User: The target is an ArsR family transcriptional regulator from Burkholderiaceae, and the patch of interest has a single phenylalanine among leucines and alanines. What does a nanobody need to hold on there? These are the sequences, each numbered sequentially along its chain.

Target: MNLALAILKTLEENKSPHLSEFDIEGALKNAFDLSNRSVGYHLNLLADANLVRSMGTDWRLTWDGHEFLKSATPNAFEDT
Starting nanobody: QVQLVETGGGLVQPGGSLRLSCTASGFNIERKLMTWYRQAPGKQRELVAVILSGAGLINYTDSVRGRFTISRDNTKNMVYLQMNSLKPEDTAVYYCNVFRSSSWGQGTQVTVSS

Folding the sequences together gives this model.
């Protein structure tokens, strides 16, 4: 699974409407080899595409982020 | 203001290839989630491929995975869809768009027929 997709899914699946970068790293550390900045780097790129939004120290999916996950259906995104 | 123009469609035999182009104007595609959709007669428009280059987001619907390749050229402000091993079920009008945009171009017709 692509790291950017995994970040979006982590934000979607959490009952809290927002998570910090640290929370997202904690959720993904067992599935990915994370550097200190790889999650933060991806969050900023996802924000540029309007899929996530920064809320101070926390991050949430935008409406577009939710809709992207609905349309980006069954097979995981590939790293290429 | 914002304009996307799809080109490169045509008639091709099964197993053939086509390369679609999408020329964007009025905005910079570099930081946008760019998409290809297709619509076959009598069906709803469906997502085919997406690209957000910096995040490493490239994905395809299952029916085209391994046969289609989405790419982009930021210097020309263009998005491409390389379609290989074409099948009759790939016949559709193909559209390029920014993800979640409701403003569609004319599209380009792809017809795969023996």

Reply: That phenylalanine is the target's Phe68. Its surroundings are mostly oily, with the acids Asp48, Asp64 and Glu67 and the polar His42 among them, so both greasy and polar side chains are worth testing. Everything here, poses and rankings alike, comes from a structure prediction model; no experiment has checked it. The starting nanobody is the first parent, and the model cannot place it reliably on the target. Helpful means ranked above the parent, harmful below it.

User: The first round changes four residues in the nanobody's CDR2 loop: glycine in place of Leu52, serine in place of Gly54, tryptophan in place of Leu57 and valine in place of Ile58. What happens?

Reply: The set is predicted to be harmful, so the parent stays. Neither version has a dependable pose, so no contact explains the drop. One possible reason is that glycine at 52 gives up an oily side chain that could have suited an oily patch. With four mutations together, none can be blamed.

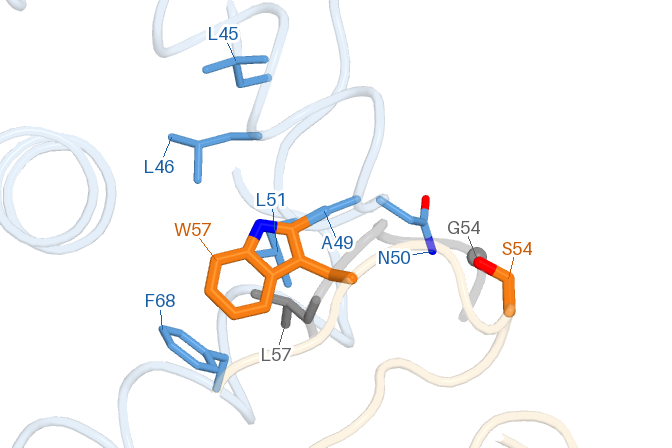
Tryptophan in place of Leu57 and serine in place of Gly54, with the old binder laid onto the new pose: old side chains gray, new ones orange, and target residues, including Leu45, Leu46 and Phe68, blue. In every panel, a dashed line is a polar contact in that particular model; some don't hold up in repeat predictions, and the text doesn't count them.

User: Next, phenylalanine replaces Ile58 in CDR2, and leucine replaces Arg100 in CDR3. Does a greasier pair do better?

Reply: No, this pair is predicted to be harmful too, and the parent is unchanged. Phenylalanine is larger and flatter than isoleucine, while leucine removes a positive charge. Without a reliable pose before or after, the contacts cannot say which change matters.

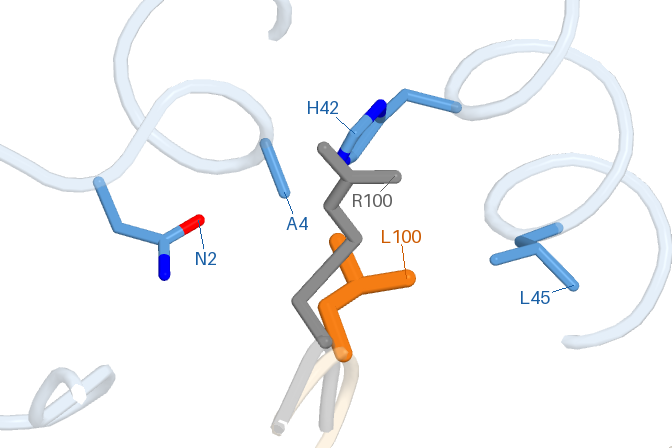
Leucine in place of Arg100, with the old binder laid onto the new pose, near the target's Asn2, Ala4, His42 and Leu45.

User: Take position 100 by itself, then: tyrosine in place of Arg100.

Reply: On its own, this mutation is predicted to be harmful, and the parent keeps its arginine. The swap trades a charged, flexible side chain for an aromatic ring with a hydroxyl. Because it is a single change, the loss belongs to it, but the interface is too uncertain to show why.

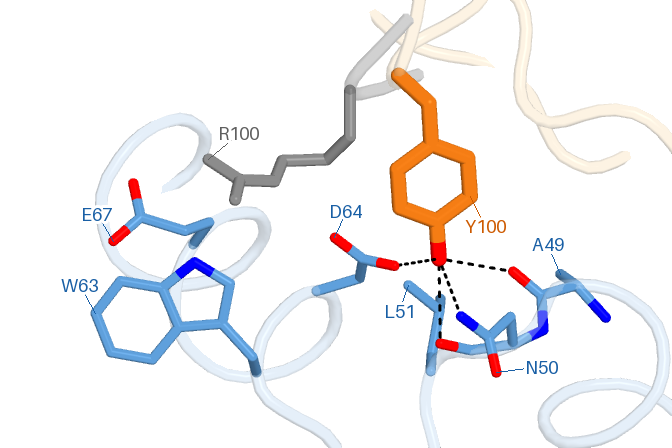
Tyrosine in place of Arg100, near the target's Leu51, Trp63, Asp64 and Glu67.

User: What if threonine replaces Gly56 in CDR2 while aspartate replaces Arg100?

Reply: That combination is predicted to be harmful, and neither change is kept. Aspartate reverses the charge at 100, which may sit poorly near a target patch that has acids of its own. That is only an inference: no contact is resolved, and threonine at 56 could share the blame.

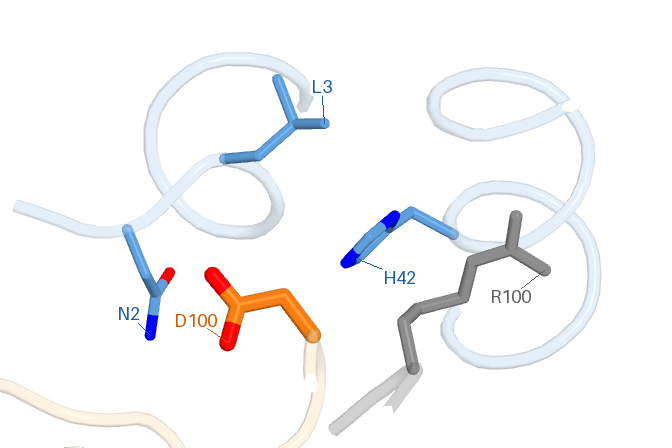
Aspartate in place of Arg100, with the old binder laid onto the new pose, near the target's Asn2, Leu3 and His42.

User: Now a lone, small change in CDR2: serine in place of Gly56.

Reply: It is predicted to be harmless, ranking about level with the parent, which stays as it was. Serine adds only a short polar group to glycine, perhaps too little to reach anything useful. The pose is still unreliable, so contacts cannot confirm that.

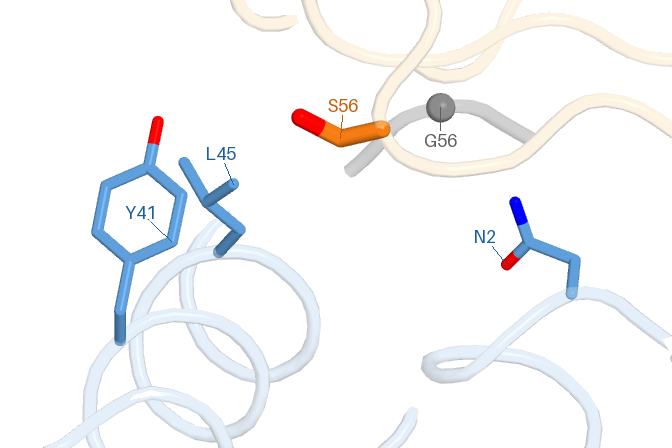
Serine in place of Gly56, near the target's Asn2, Tyr41 and Leu45.

User: A broader round spans three loops. Arginine replaces Leu33 in CDR1, leucine replaces Val50 and valine replaces Ile58 in CDR2, and asparagine replaces Arg100 in CDR3. How does it fare?

Reply: Together these are predicted to be harmful, so all four are dropped. Arginine puts a charge where the parent has an oily leucine, a plausible cost against an oily surface. Still, the other three mutations are tied up with it, and no trustworthy contact separates them.

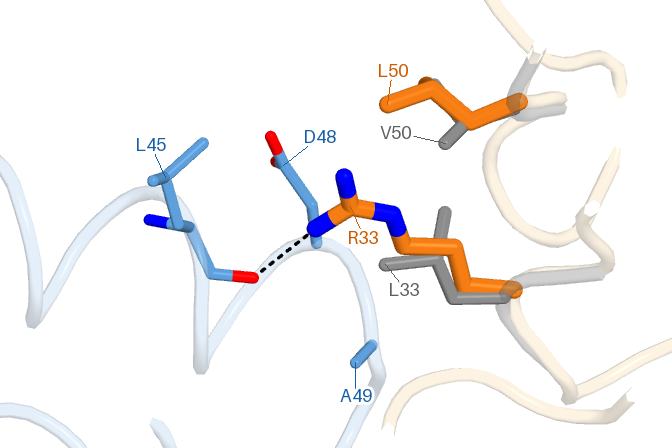
Arginine in place of Leu33 and leucine in place of Val50, with the old binder laid onto the new pose, near the target's Leu45, Asp48 and Ala49.

User: Back to CDR2, with aspartate in place of Gly54 and phenylalanine in place of Asn59.

Reply: The pair is predicted to be harmless: little moves, and the parent is retained. One mutation adds a negative charge and the other a large oily ring. Their effects might cancel, or neither might matter; with no dependable pose, the two cases look the same.

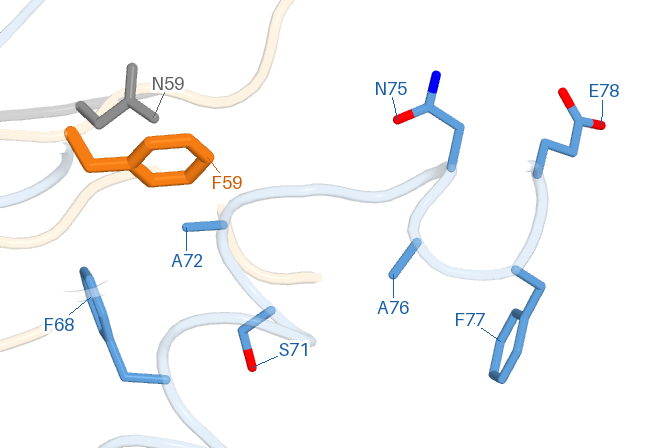
Phenylalanine in place of Asn59, near the target's Phe68, Ser71, Ala72 and Phe77.

User: How much does the charge in CDR1 matter? Try alanine in place of Arg31.

Reply: Removing it is predicted to be harmless, with a ranking close to the parent's. The arginine stays because the parent does. In this starting context its long charged side chain seems to contribute little, though the model shows no settled contact for either residue.

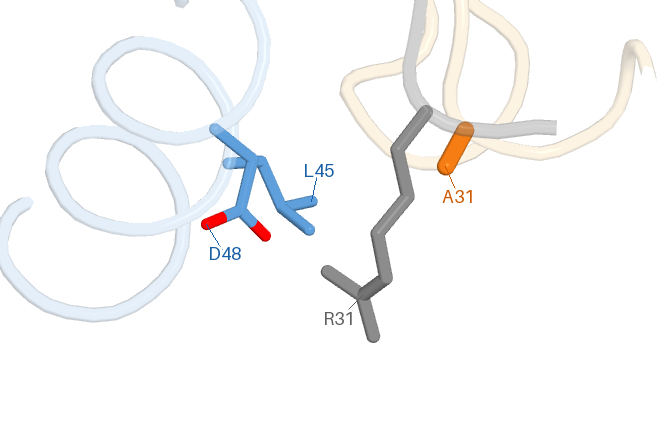
Alanine in place of Arg31, near the target's Leu45 and Asp48.

User: Another four-part round: aspartate in place of Leu33 in CDR1, tyrosine in place of both Leu52 and Leu57 in CDR2, and lysine in place of Arg100 in CDR3.

Reply: This set is predicted to be harmful, and the parent carries on unchanged. Aspartate swaps an oily side chain for a charged one, which may suit this patch badly. Lysine keeps the positive charge at 100, so that charge is not enough to rescue the group. No reliable contact assigns the loss more precisely.

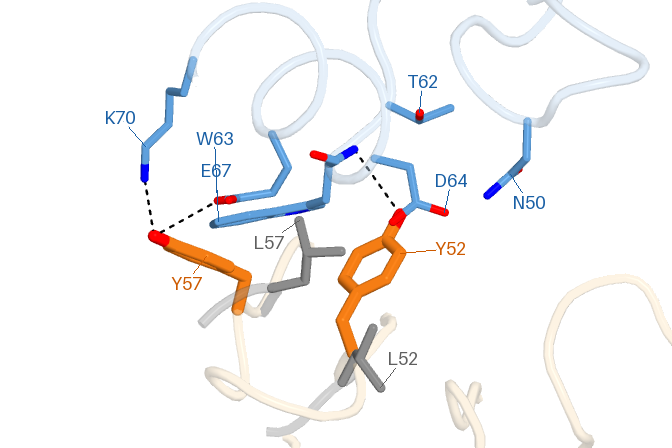
Tyrosine in place of Leu57 and Leu52, with the old binder laid onto the new pose, near the target's Trp63, Asp64, Glu67 and Lys70.

User: And in CDR3, glutamate in place of Phe99?

Reply: This single mutation is predicted to be harmful, so Phe99 remains in the parent. An oily aromatic ring gives way to a negative charge, likely a poor match for a patch that is largely oily and already has acids. The pose is unsettled on both sides, so that rests on chemistry, not on seen contacts.

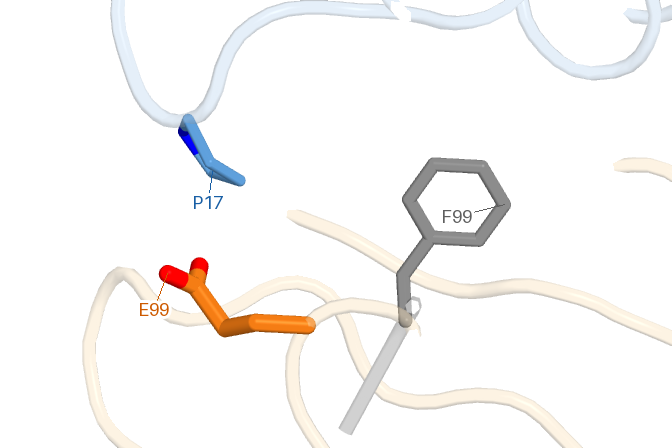
Glutamate in place of Phe99, with the old binder laid onto the new pose, near the target's Pro17.

User: Consider two CDR2 changes: methionine in place of Leu57 and glycine in place of Asn59.

Reply: They are predicted to be harmless as a pair, and the parent stands. Methionine is oily like leucine, so a small effect there would be unsurprising. Glycine removes the side chain at 59 altogether, with no clear cost in this context. Again, there is no dependable interface to inspect.

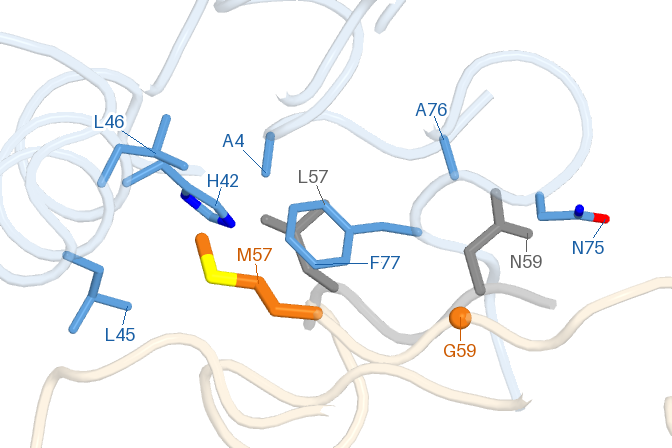
Methionine in place of Leu57 and glycine in place of Asn59, near the target's Ala4, His42, Leu45 and Phe77.

User: The following round combines tyrosine in place of Gly56, leucine in place of Ile58 and phenylalanine in place of Asn59, all in CDR2, with serine in place of Arg100 in CDR3.

Reply: This combination is predicted to be hugely helpful. All four mutations carry forward into a new parent, and for the first time the contacts can be read.

Tyr56 rests against the target's Asn2, Ala4, His42 and Leu45, and its side chain hydrogen-bonds to His42 and to the backbone of Ala4. Leu58 nestles against Ala4, Leu5 and Phe68, while its backbone hydrogen-bonds to Asn2. Phe59 covers Phe68 and Ala72, and Ser100 hydrogen-bonds to Asp64. The likely reason is that oily and polar groups now each meet a suitable partner. The gain belongs to the group, not to any one member.

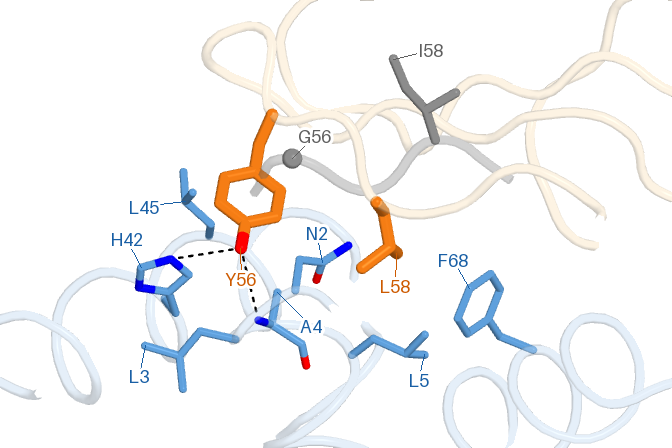
Tyrosine in place of Gly56 and leucine in place of Ile58, near the target's Asn2, Ala4, His42, Leu45 and Phe68.

User: From this parent, what do phenylalanine in place of Leu52 and leucine in place of Phe59 do, both in CDR2?

Reply: They are predicted to be severely harmful, and both are rejected. In the parent, Leu52 touches the target's Leu46, and Phe59 lies against Phe68 and Ala72. After the swap the model no longer finds a reliable pose. Both new residues are oily, so size and shape may matter here as well as greasiness, but the pair does not show which change does the damage.

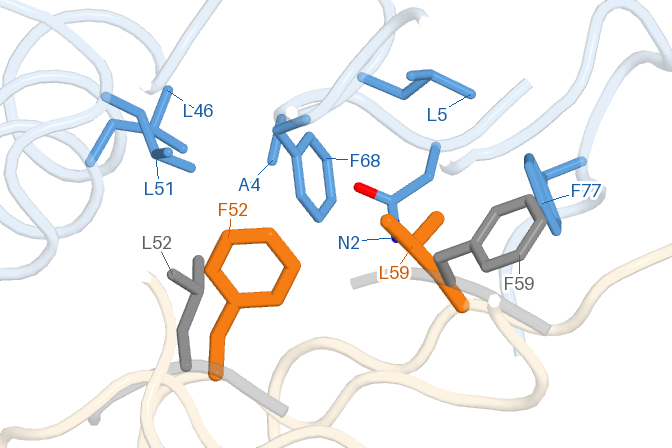
Phenylalanine in place of Leu52 and leucine in place of Phe59, near the target's Leu5, Leu46, Leu51 and Phe68.

User: Now a minimal trim in CDR2: valine in place of Leu58.

Reply: Small as it is, it is predicted to be severely harmful, and Leu58 stays. The parent's leucine fills space against the target's Ala4, Leu5 and Phe68, with a backbone hydrogen bond to Asn2. With valine, the confident pose is gone. Valine is just as oily but shorter, so it probably fills that space less well. Here the loss can be pinned on one residue.

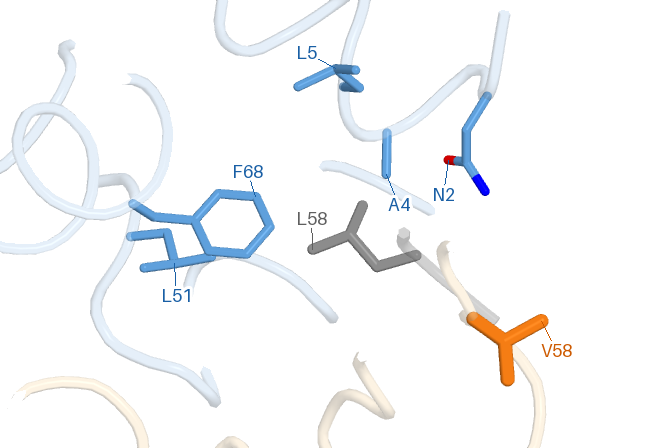
Valine in place of Leu58, near the target's Asn2, Ala4, Leu5 and Phe68.

User: What about glycine in place of Tyr56 together with isoleucine in place of Leu58?

Reply: This reversal is predicted to be severely harmful, so the parent keeps both residues. Glycine has no side chain to replace Tyr56's contacts with the target's Asn2, Ala4, His42 and Leu45, or its two hydrogen bonds. Isoleucine has leucine's size but a different shape, which may fit Ala4, Leu5 and Phe68 less well. The pose becomes unreliable, and the two losses cannot be weighed separately.

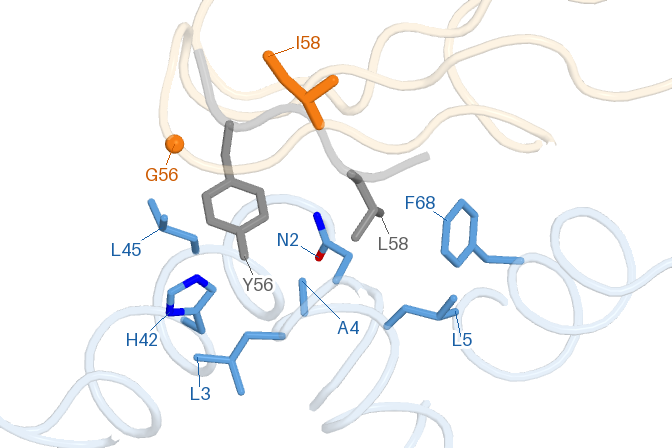
Glycine in place of Tyr56 and isoleucine in place of Leu58, near the target's Asn2, Ala4, His42, Leu45 and Phe68.

User: Between those two sits Leu57. Try valine in its place.

Reply: That single mutation is predicted to be helpful, clearly though not dramatically, and Val57 joins the parent. The residue's own contact does not change: its backbone hydrogen-bonds to the target's Asn2 before and after. Nearby, Leu58 now also reaches the target's Leu8. Since the side chain at 57 has no listed contact, a smaller one may simply be easier to accommodate.

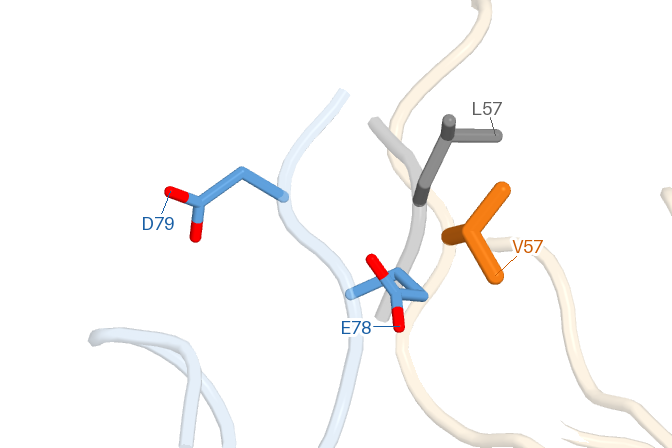
Valine in place of Leu57, near the target's Glu78 and Asp79.

User: Then two more in CDR2: alanine in place of Val50 and aspartate in place of Ser53.

Reply: The pair is predicted to be helpful, again by a clear margin, and both mutations are adopted. Residue 50 touches the target's Phe68 before and after, while residue 53 has only marginal contact with Leu45 either way. The visible changes are in CDR1: Arg31 now meets Asp48 and shares a backbone-to-backbone hydrogen bond with Ala49, and Leu33 trades Ala49 for Phe68. The smaller alanine might let the binder settle differently, but the contacts do not prove it or divide the credit.

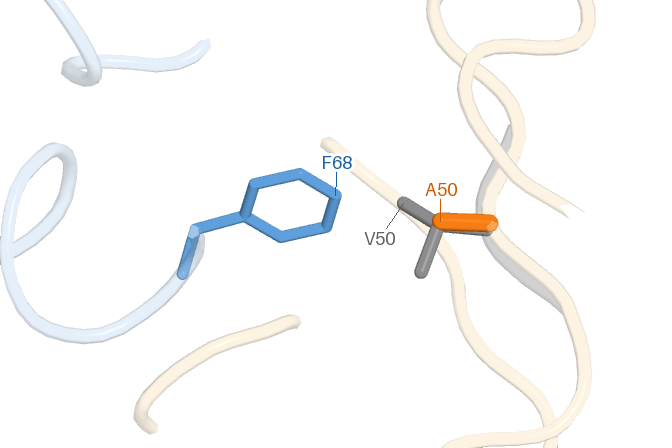
Alanine in place of Val50, near the target's Phe68.

User: Which design ends up best overall?

Reply: The parent left by that last round, which ranks far above the starting nanobody and has a confident predicted interface.

Final nanobody: QVQLVETGGGLVQPGGSLRLSCTASGFNIERKLMTWYRQAPGKQRELVAAILDGAYVLFYTDSVRGRFTISRDNTKNMVYLQMNSLKPEDTAVYYCNVFSSSSWGQGTQVTVSS

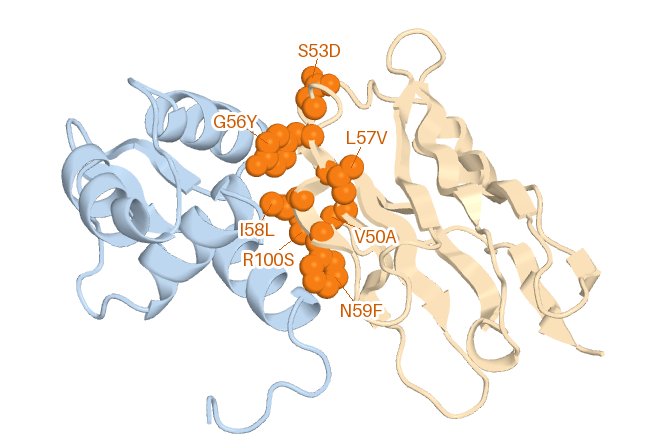
The whole final complex, with the target pale blue, the binder pale orange, and the side chains that differ from the start shown as orange spheres.

User: So what does this target want from a binder?

Reply: The predictions favor an oily surface built around the target's Phe68. In the final model, the binder's Leu33, Leu47, Ala50, Leu58, Phe59 and Phe99 all touch it. Leu47, in the framework, also meets Ser71 and Ala72, so the loops do not act alone.

Position 58 gives the clearest lesson: keep leucine. Valine alone is severely harmful in the improved parent, and isoleucine and phenylalanine appear only in losing pairs. At 59, phenylalanine is favored within the successful group, though it made little difference in an earlier pair. At 99, keep the aromatic ring and avoid glutamate. Leucine is the safer choice at 33 and 52, since every replacement tried there came in a losing set, but none was tested alone.

Polar groups help where they have a partner. Tyrosine at 56 combines broad contact with hydrogen bonds to His42 and the backbone of Ala4; serine alone offered no gain in the starting design. Serine at 100 pairs with Asp64 in the winning group, whereas tyrosine alone was harmful, and leucine, aspartate, asparagine and lysine featured only in losing sets. Arg31 meets Asp48 in the final model, although losing it cost little at the start, before that contact was seen.

Finally, bigger is not always better. Valine at 57 is favored over leucine, while tryptophan and tyrosine there belonged to losing sets. Alanine at 50 is favored too, but only alongside aspartate at 53, so its own share remains open.